A binder for the exposed β-sheet of the bacterial acyl-coenzyme A thioesterase PaaI has to solve a mixed chemical problem. Aliphatic and aromatic side chains lie among charged and polar ones, so covering the greasy patches risks stripping water from groups that then need new partners.

Target sequence: MHEKYIINLFNNCEVGRLLGIELCDLREGFAKGKLTIKKKHTNIFGTVHGGILFTLADHVGGACGNTLGKKSLLVESAIQYIKAVNEGDTVLAEAAVSHRGKKIGRIDIRIYRENMEIVALMHMIFYIGSDDHCPETD

Starting minibinder, 73 residues: DNLDGYTFEVSIQRIEDDYVVLVRVYDEDGNYMTARALAYDEPPTDEDLDEAIEEAKDVLLDFLELLRRYRGN

The two are predicted to dock like this:
């Protein structure tokens, strides 16, 4: 199992470090991360910039996808912003595989405050590539 | 179920040896809501595209239920 390796890899990713995203849990088909909102994450009106929440979800969703051990290509993703997030909030993102077919997979991500209030929903749809190295034992 | 006002936009792209059909769903105002993708190893037929649209409708209904639950105060 590569869980600790993946956690270290994603926690040392430059985007995650710049934003302060911390991956806290990882299992096959599941990932959880968190971010405490600082002033640098807020827009000119003092609320969290939507792109910050997208990046949190994308980062955690990517970690989730990597637990599946197959080469994949993101085909489509989108986020829905449900409730506002303020400076000082800690938000968590949970990513889970919601569909895994032969060639198409889907990861759903929900972002919520520590009080369990949902603030955003995101999906990622990906193409699962062929194993170009299939002749070699894994 | 009444999905009047939603637009279903179909696109097809070649990825490796597959044809990936993506159905994007938009509301009346043009807001992107959700999507469904399917992969075919041959060019999709009209029947395949109709099935992809029906699967996108199912995904939309699930998504609308989630939004109702979470956007309800």
């Amino acid at each position: 199992m590569h869980e600790k390796y993946i956690i270290n890899l994603f926690n040392n990713c430059e985007v995650g470090r710049l934003l302060g995203i911390e991956l806290c849990d990882l299992r096959e088909g599941f990932a959880k991360g968190k971010l405490t909102i600082k002033k640098k994450h807020t827009n000119i009106f003092g609320t969290v910039h939507g792109g910050i929440l997208f990046t949190l979800a994308d980062h955690v969703g990517g970690a989730c996808g990597n637990t599946l051990g197959k080469k994949s290509l993101l085909v489509e993703s989108a986020i829905q912003y449900i409730k506002a997030v303020n400076e000082g909030d800690t938000v968590l993102a949970e990513a889970a595989v919601s569909h895994r077919g032969k060639k198409i997979g889907r990861i759903d991500i929900r972002i919520y405050r520590e009080n369990m209030e949902i603030v955003a929903l995101m999906h990622m749809i990906f193409y699962i590539g062929s194993d170009d190295h299939c002749p070699e034992t894994d | 179920d009444n999905l009047d006002g939603y637009t279903f936009e179909v696109s097809i792209q070649r990825i490796e040896d597959d044809y990936v059909v993506l159905v994007r769903v938009y509301d009346e105002d043009g807001n992107y809501m959700t999507a469904r993708a399917l992969a075919y190893d041959e060019p999709p037929t009209d029947e395949d595209l109709d099935e992809a649209i029906e699967e996108a409708k199912d995904v939309l209904l699930d998504f609308l239920e989630l939004l109702r639950r979470y956007r309800g105060n």

All structures and binding outcomes here are computed, not measured. Each candidate adds mutations to the best design so far.

The first candidate is I15Q/A39I/L67M: predicted binding drops sharply. In the starting binder, Ile15 on strand 1 rests against target Leu73 and Tyr127, Ala39 on strand 3 meets target Lys103 and Ile104, and helical Leu67 only grazes the surface. The variant cannot be placed reliably, so contacts cannot identify the cause.

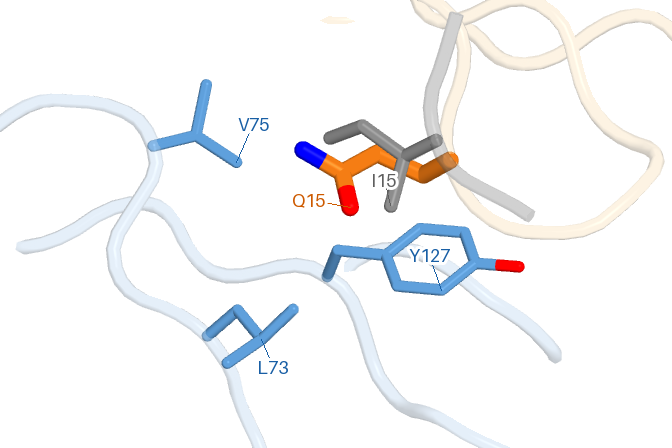
I15Q near target Leu73, Val75 and Tyr127, with the old side chain gray, the new one orange and target residues blue. Here and below, any dashes link polar atoms that lie close in one sampled model; only those that persist from model to model count as bonds in the text.

With D18A/Y32H/A39G, the binder is predicted to bind less readily. On strand 2, Ala18 gives up aspartate's salt bridge to target Lys103 and hydrogen bond to target Tyr127. The binder's loop residue His32 keeps tyrosine's hydrogen bonds but not its packing against target Glu76 and Ala78, while Gly39 scarcely reaches the target. Any of these losses could contribute.

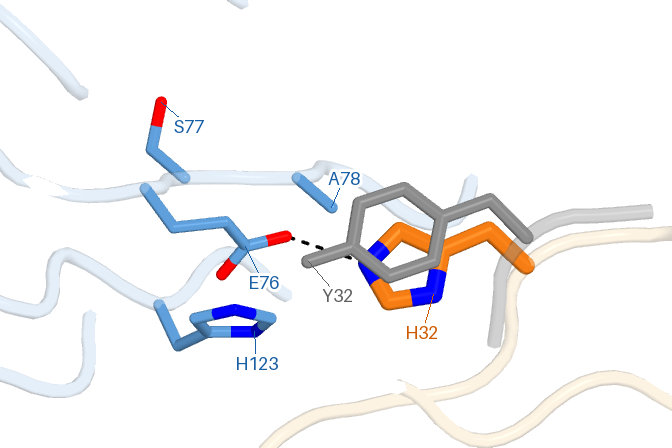
Y32H with target Glu76, Ser77, Ala78 and His123.

If R24N/L38M/V59Y is made, the binder is expected to bind worse. Asn24 on strand 2 lacks the reach and charge that pair arginine with target Glu76. The binder's Met38 stays peripheral, and its helical Tyr59 gains contact with target Arg106. The lost salt bridge plausibly outweighs that gain.

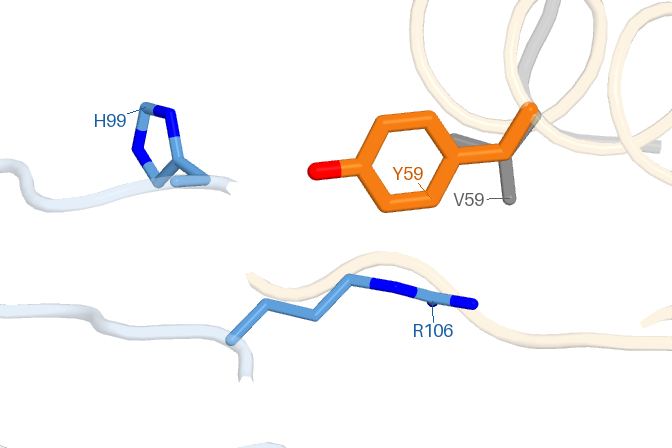
V59Y with target His99 and Arg106.

The Y26F/E28P/F63T variant is predicted to engage the target about as strongly as the best design so far. Binder positions 26 and 28 make no lasting contact before or after. In the helix, Thr63 drops phenylalanine's contact with target Gln80, suggesting that the ring adds little. The starting design is retained.

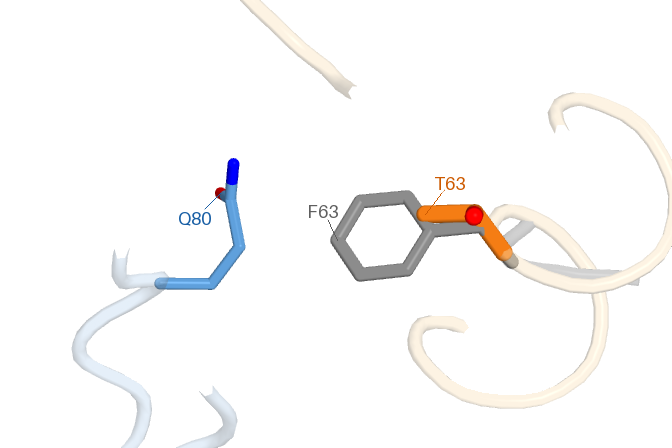
F63T beside target Gln80.

Note on A35Y/A39I/V59E: predicted binding falls steeply. The binder's Ala35 on strand 3 had a backbone hydrogen bond to target Arg106, which Val59 only brushed. No dependable bound arrangement emerges. Replacing two alanines with bulky residues may crowd the interface, but there are no contacts to confirm it.

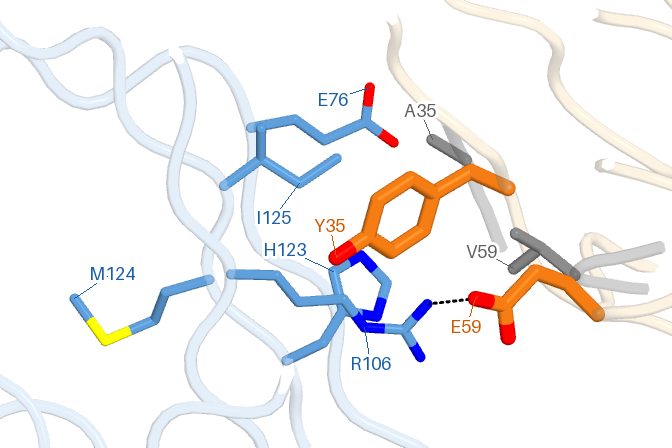
A35Y and V59E with target Glu76, Arg106, His123, Met124 and Ile125.

With F63N, the binder is now predicted to bind more readily. Its Asn63 hydrogen-bonds to target Gln80, where phenylalanine only leaned against it. Elsewhere, binder Tyr32 gains packing and a hydrogen bond with target His123, and binder Leu66 meets target Leu121. An amide probably suits glutamine better than a ring does and may let the neighbours settle closer. F63N is carried forward.

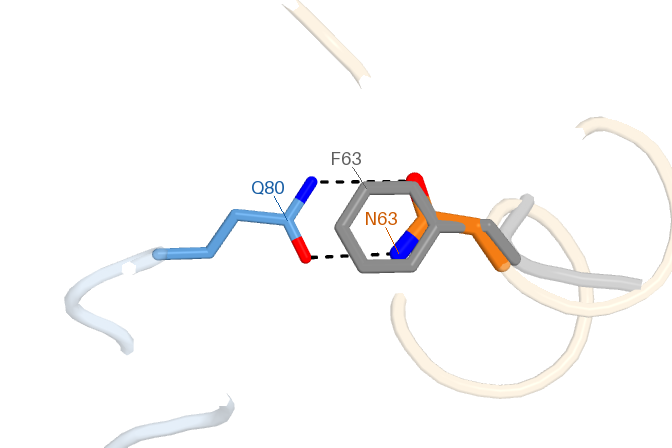
F63N beside target Gln80.

If G5S is made, the binder is expected to bind about equally well. Neither glycine nor serine holds a target contact from this loop, and the mutation is not kept.

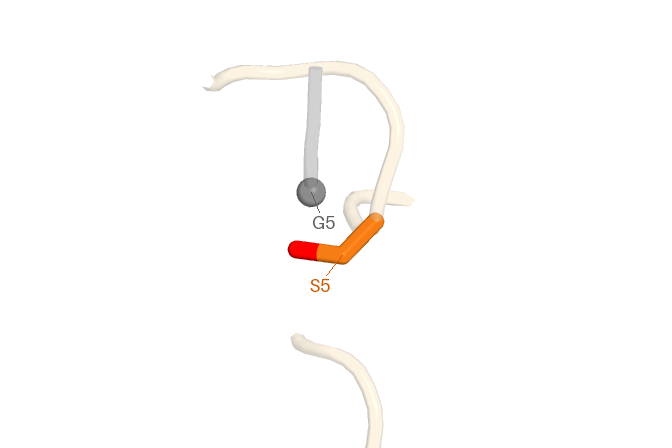
G5S, with no target residue near enough to draw.

The A35T variant engages the target far less strongly in the model. Binder Thr35 keeps the backbone bond to target Arg106, touches target Ile125, and both contacts and hydrogen-bonds to target Glu76. However, Glu76 loses its contact with binder Leu22 and its hydrogen bond with binder Tyr32, and binder Ile15 leaves target Leu73. The branched side chain seems to win its contacts by displacing better ones.

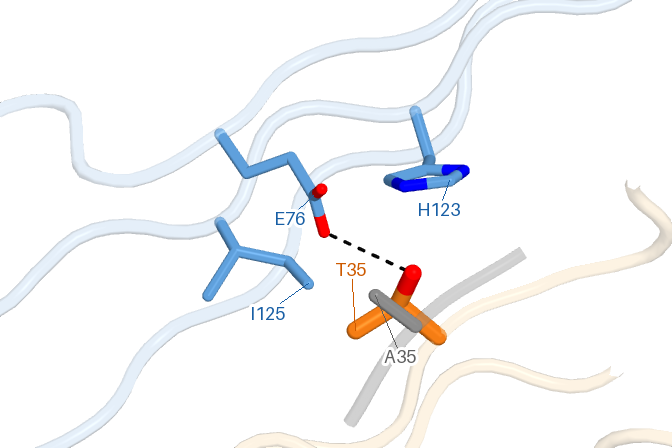
A35T with target Glu76, His123 and Ile125.

Note on I15Y/T34V/E47D: predicted binding stays about level. Binder Tyr15 preserves isoleucine's contacts and adds target Val75. On strand 3, Val34 trades threonine's hydrogen bond to target Arg106 for packing against target His123, which binder Tyr32 releases. Helical position 47 stays out of contact. Gains and losses may cancel, and the candidate is set aside.

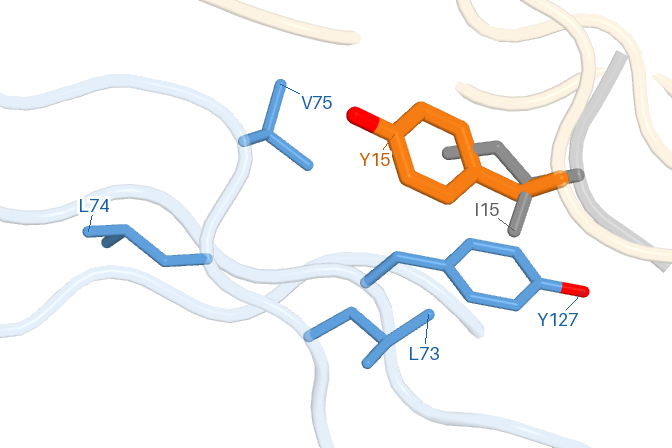
I15Y with target Leu73, Leu74, Val75 and Tyr127.

Given I15Y/T34V/N63M, the binder is computed to bind more readily. Its Tyr15 and Val34 repeat the contacts just described, while Met63 exchanges the hydrogen bond to target Gln80 for packing against Gln80 and Leu121. Comparison with the previous candidate points to methionine, at least in this background, since its flexible nonpolar chain reaches a leucine that asparagine does not. All three mutations are carried forward.

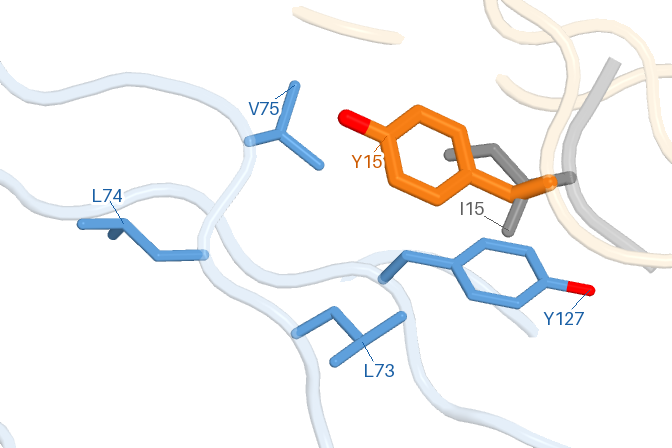
I15Y in this candidate, beside target Leu73, Leu74, Val75 and Tyr127.

If E16Y/D18Q/Y70L is made, the binder is expected to bind much worse. Beforehand, its loop residue Glu16 hydrogen-bonds to target Tyr127 and Ser130, its Asp18 pairs with target Lys103, and its helical Tyr70 covers target Ile82, Ile118 and Leu121. The variant has no trustworthy placement, so the damage cannot be apportioned between the lost acids and the lost ring.

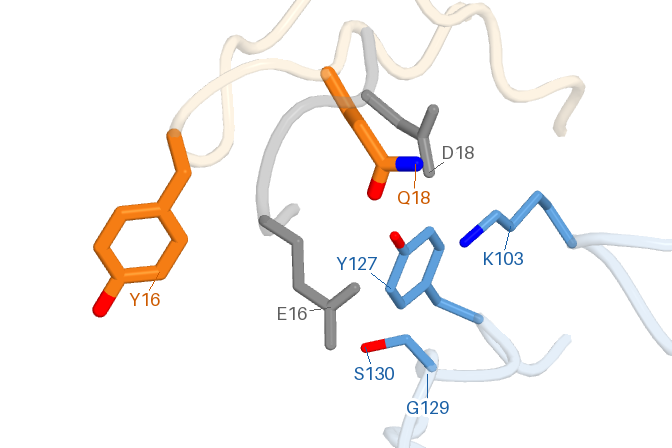
D18Q and E16Y laid onto the earlier design's pose, with target Lys103, Tyr127, Gly129 and Ser130.

The V25I/M33I/R36D variant is predicted to engage the target more strongly than the best design so far. Binder position 25 remains off the interface. On strand 3, Ile33 keeps the backbone bond to target Gln80 without methionine's packing, and Asp36 is marginal, as arginine was. Binder Met63 shifts from target Gln80 to His123, binder Arg71 gains a hydrogen bond to Gln80, and binder Ala35 loses a backbone bond to His123. The benefit may be indirect, and no single mutation can be credited. All three are kept.

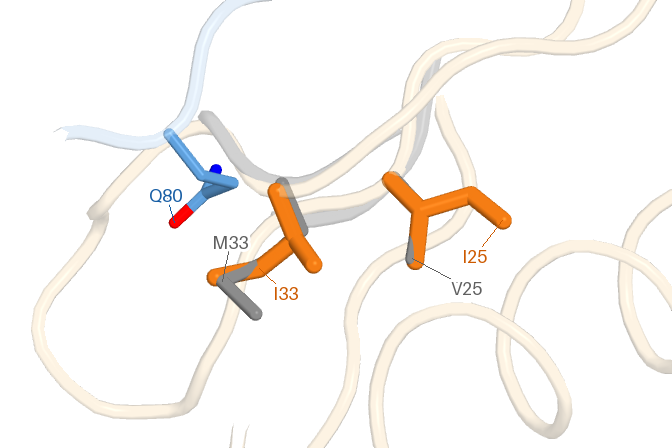
M33I and V25I with target Gln80.

Note on I33Q/A37E/L38K: predicted binding goes far down. On strand 3, Glu37 presses against target Ile104 and Ile125, which alanine hardly met, and forms a salt bridge with target Arg106. Contacts at binder positions 33 and 38 are unchanged, but the recent gains of Met63 and Arg71 vanish. A carboxylate against two isoleucines may cost more in lost hydration than the salt bridge repays.

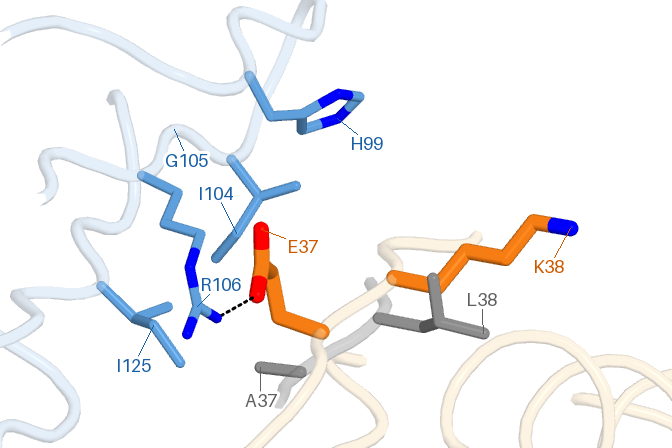
A37E and L38K with target His99, Ile104, Gly105, Arg106 and Ile125.

Carrying R24M/V59K/Y70F, the binder is predicted to bind far less readily. Its Met24 abandons target Glu76, Lys59 brings a like charge against target Arg106, and Phe70 swaps target Ile82 for Arg110. Binder Val34 and Met63 both leave target His123. Poorer charge pairing is a likely contributor, though it is not isolated.

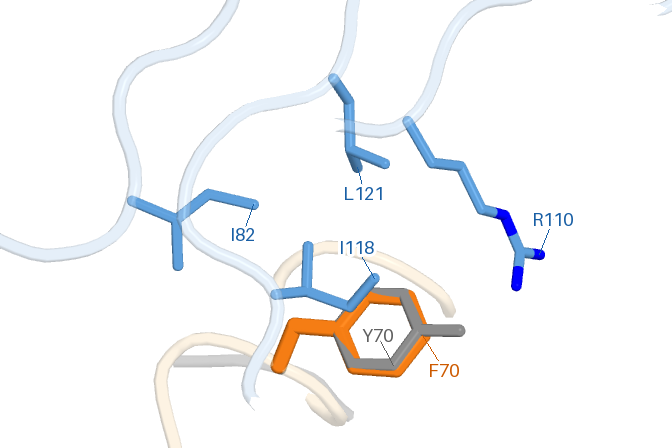
Y70F with target Ile82, Arg110, Ile118 and Leu121.

If E16A/R24E/A39M is made, modelled binding is much worse. Binder Ala16 cannot make glutamate's hydrogen bonds, Glu24 replaces the partner of target Glu76 with another acid and loses contact, and Met39 keeps target Lys103 but not Ile104. Each change could hurt.

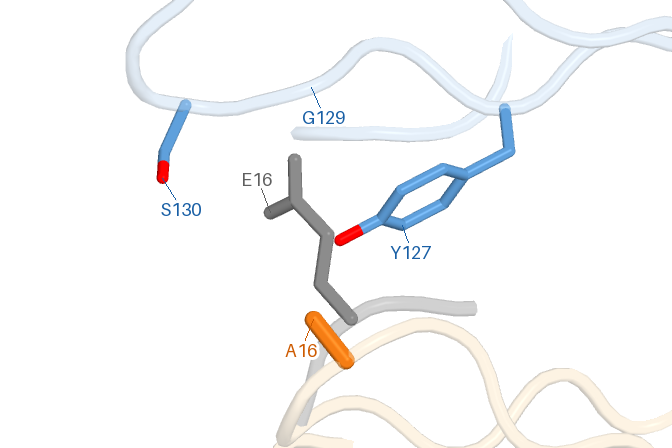
E16A with target Tyr127, Gly129 and Ser130.

The Y15Q/M63Y/Y70L variant is computed to engage the target far less strongly. Binder Gln15 holds target Tyr127 but uncovers Leu73 and Val75. Binder Tyr63 meets target Gln80 instead of Leu121 and His123, and binder Leu70 misses target Ile82. Thinner nonpolar coverage at all three positions probably explains the loss.

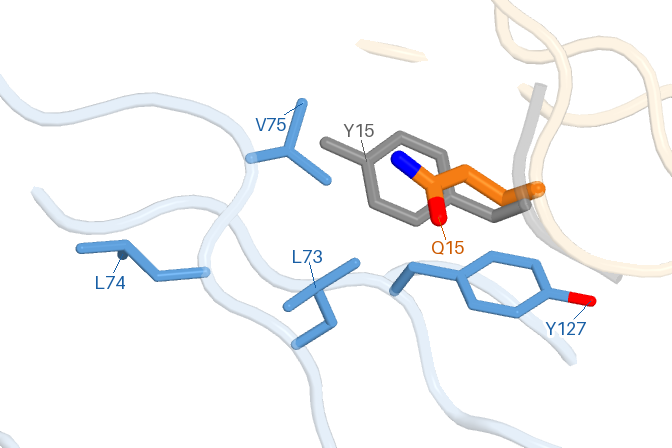
Y15Q with target Leu73, Leu74, Val75 and Tyr127.

Note on E16L: predicted binding goes down. Binder Leu16 still rests on target Tyr127 but loses the hydrogen bonds to Tyr127 and Ser130, along with contact to Gly129. This lone mutation suggests that packing cannot replace the carboxylate's polar bonds here.

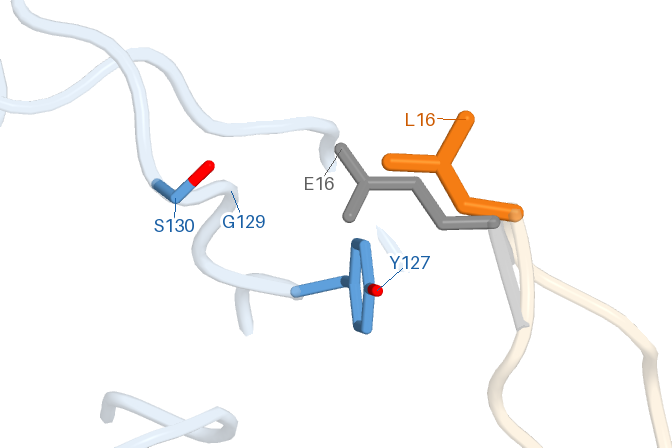
E16L with target Tyr127, Gly129 and Ser130.

With Y15T/R24S/L66N, the binder is expected to bind far less readily. The mutations remove the ring over target Leu73 and Val75, the charge paired with target Glu76, and the leucine against target Leu121. The modelled complex is too uncertain to show which matters most.

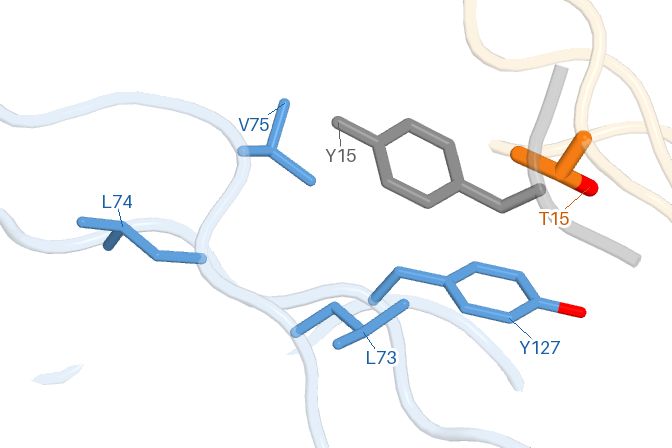
Y15T laid onto the earlier design's pose, with target Leu73, Leu74, Val75 and Tyr127.

The best design overall carries I15Y/V25I/M33I/T34V/R36D/F63M. It is predicted to bind far better than the start, with a confidently modelled interface.

Final sequence: DNLDGYTFEVSIQRYEDDYVVLVRIYDEDGNYIVADALAYDEPPTDEDLDEAIEEAKDVLLDMLELLRRYRGN

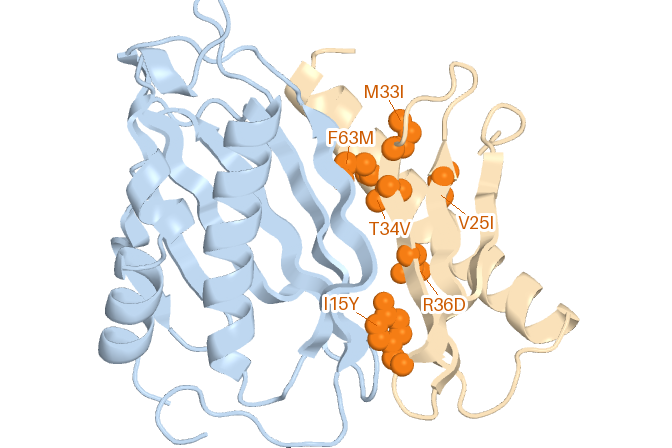
The whole final complex, with the target pale blue, the binder pale orange and side chains that differ from the start as orange spheres.

The predictions favor a binder that covers this sheet's nonpolar patches while giving its polar groups partners. On one side, binder Tyr15 spans target Leu73, Val75 and Tyr127. On the other, binder Val34, Met63, Leu66 and Tyr70 together cover target His123, Leu121, Ile118 and Ile82. Position 63 appears to suit a flexible nonpolar chain or an amide better than a ring.

The favored polar anchors are an acid at binder position 16 for target Tyr127 and Ser130, an acid at 18 for target Lys103, and arginine at 24 and tyrosine at 32 for target Glu76, with backbone bonds from 32 and 33 to target Gln80. Among these, only position 16 is tested alone.

The predictions also favor keeping alanine at binder position 35 and, on the weaker evidence of combined mutations, at 37 and 39. They argue against bulk or buried charge along that face of strand 3, and against gaining new contacts at the expense of the established ones.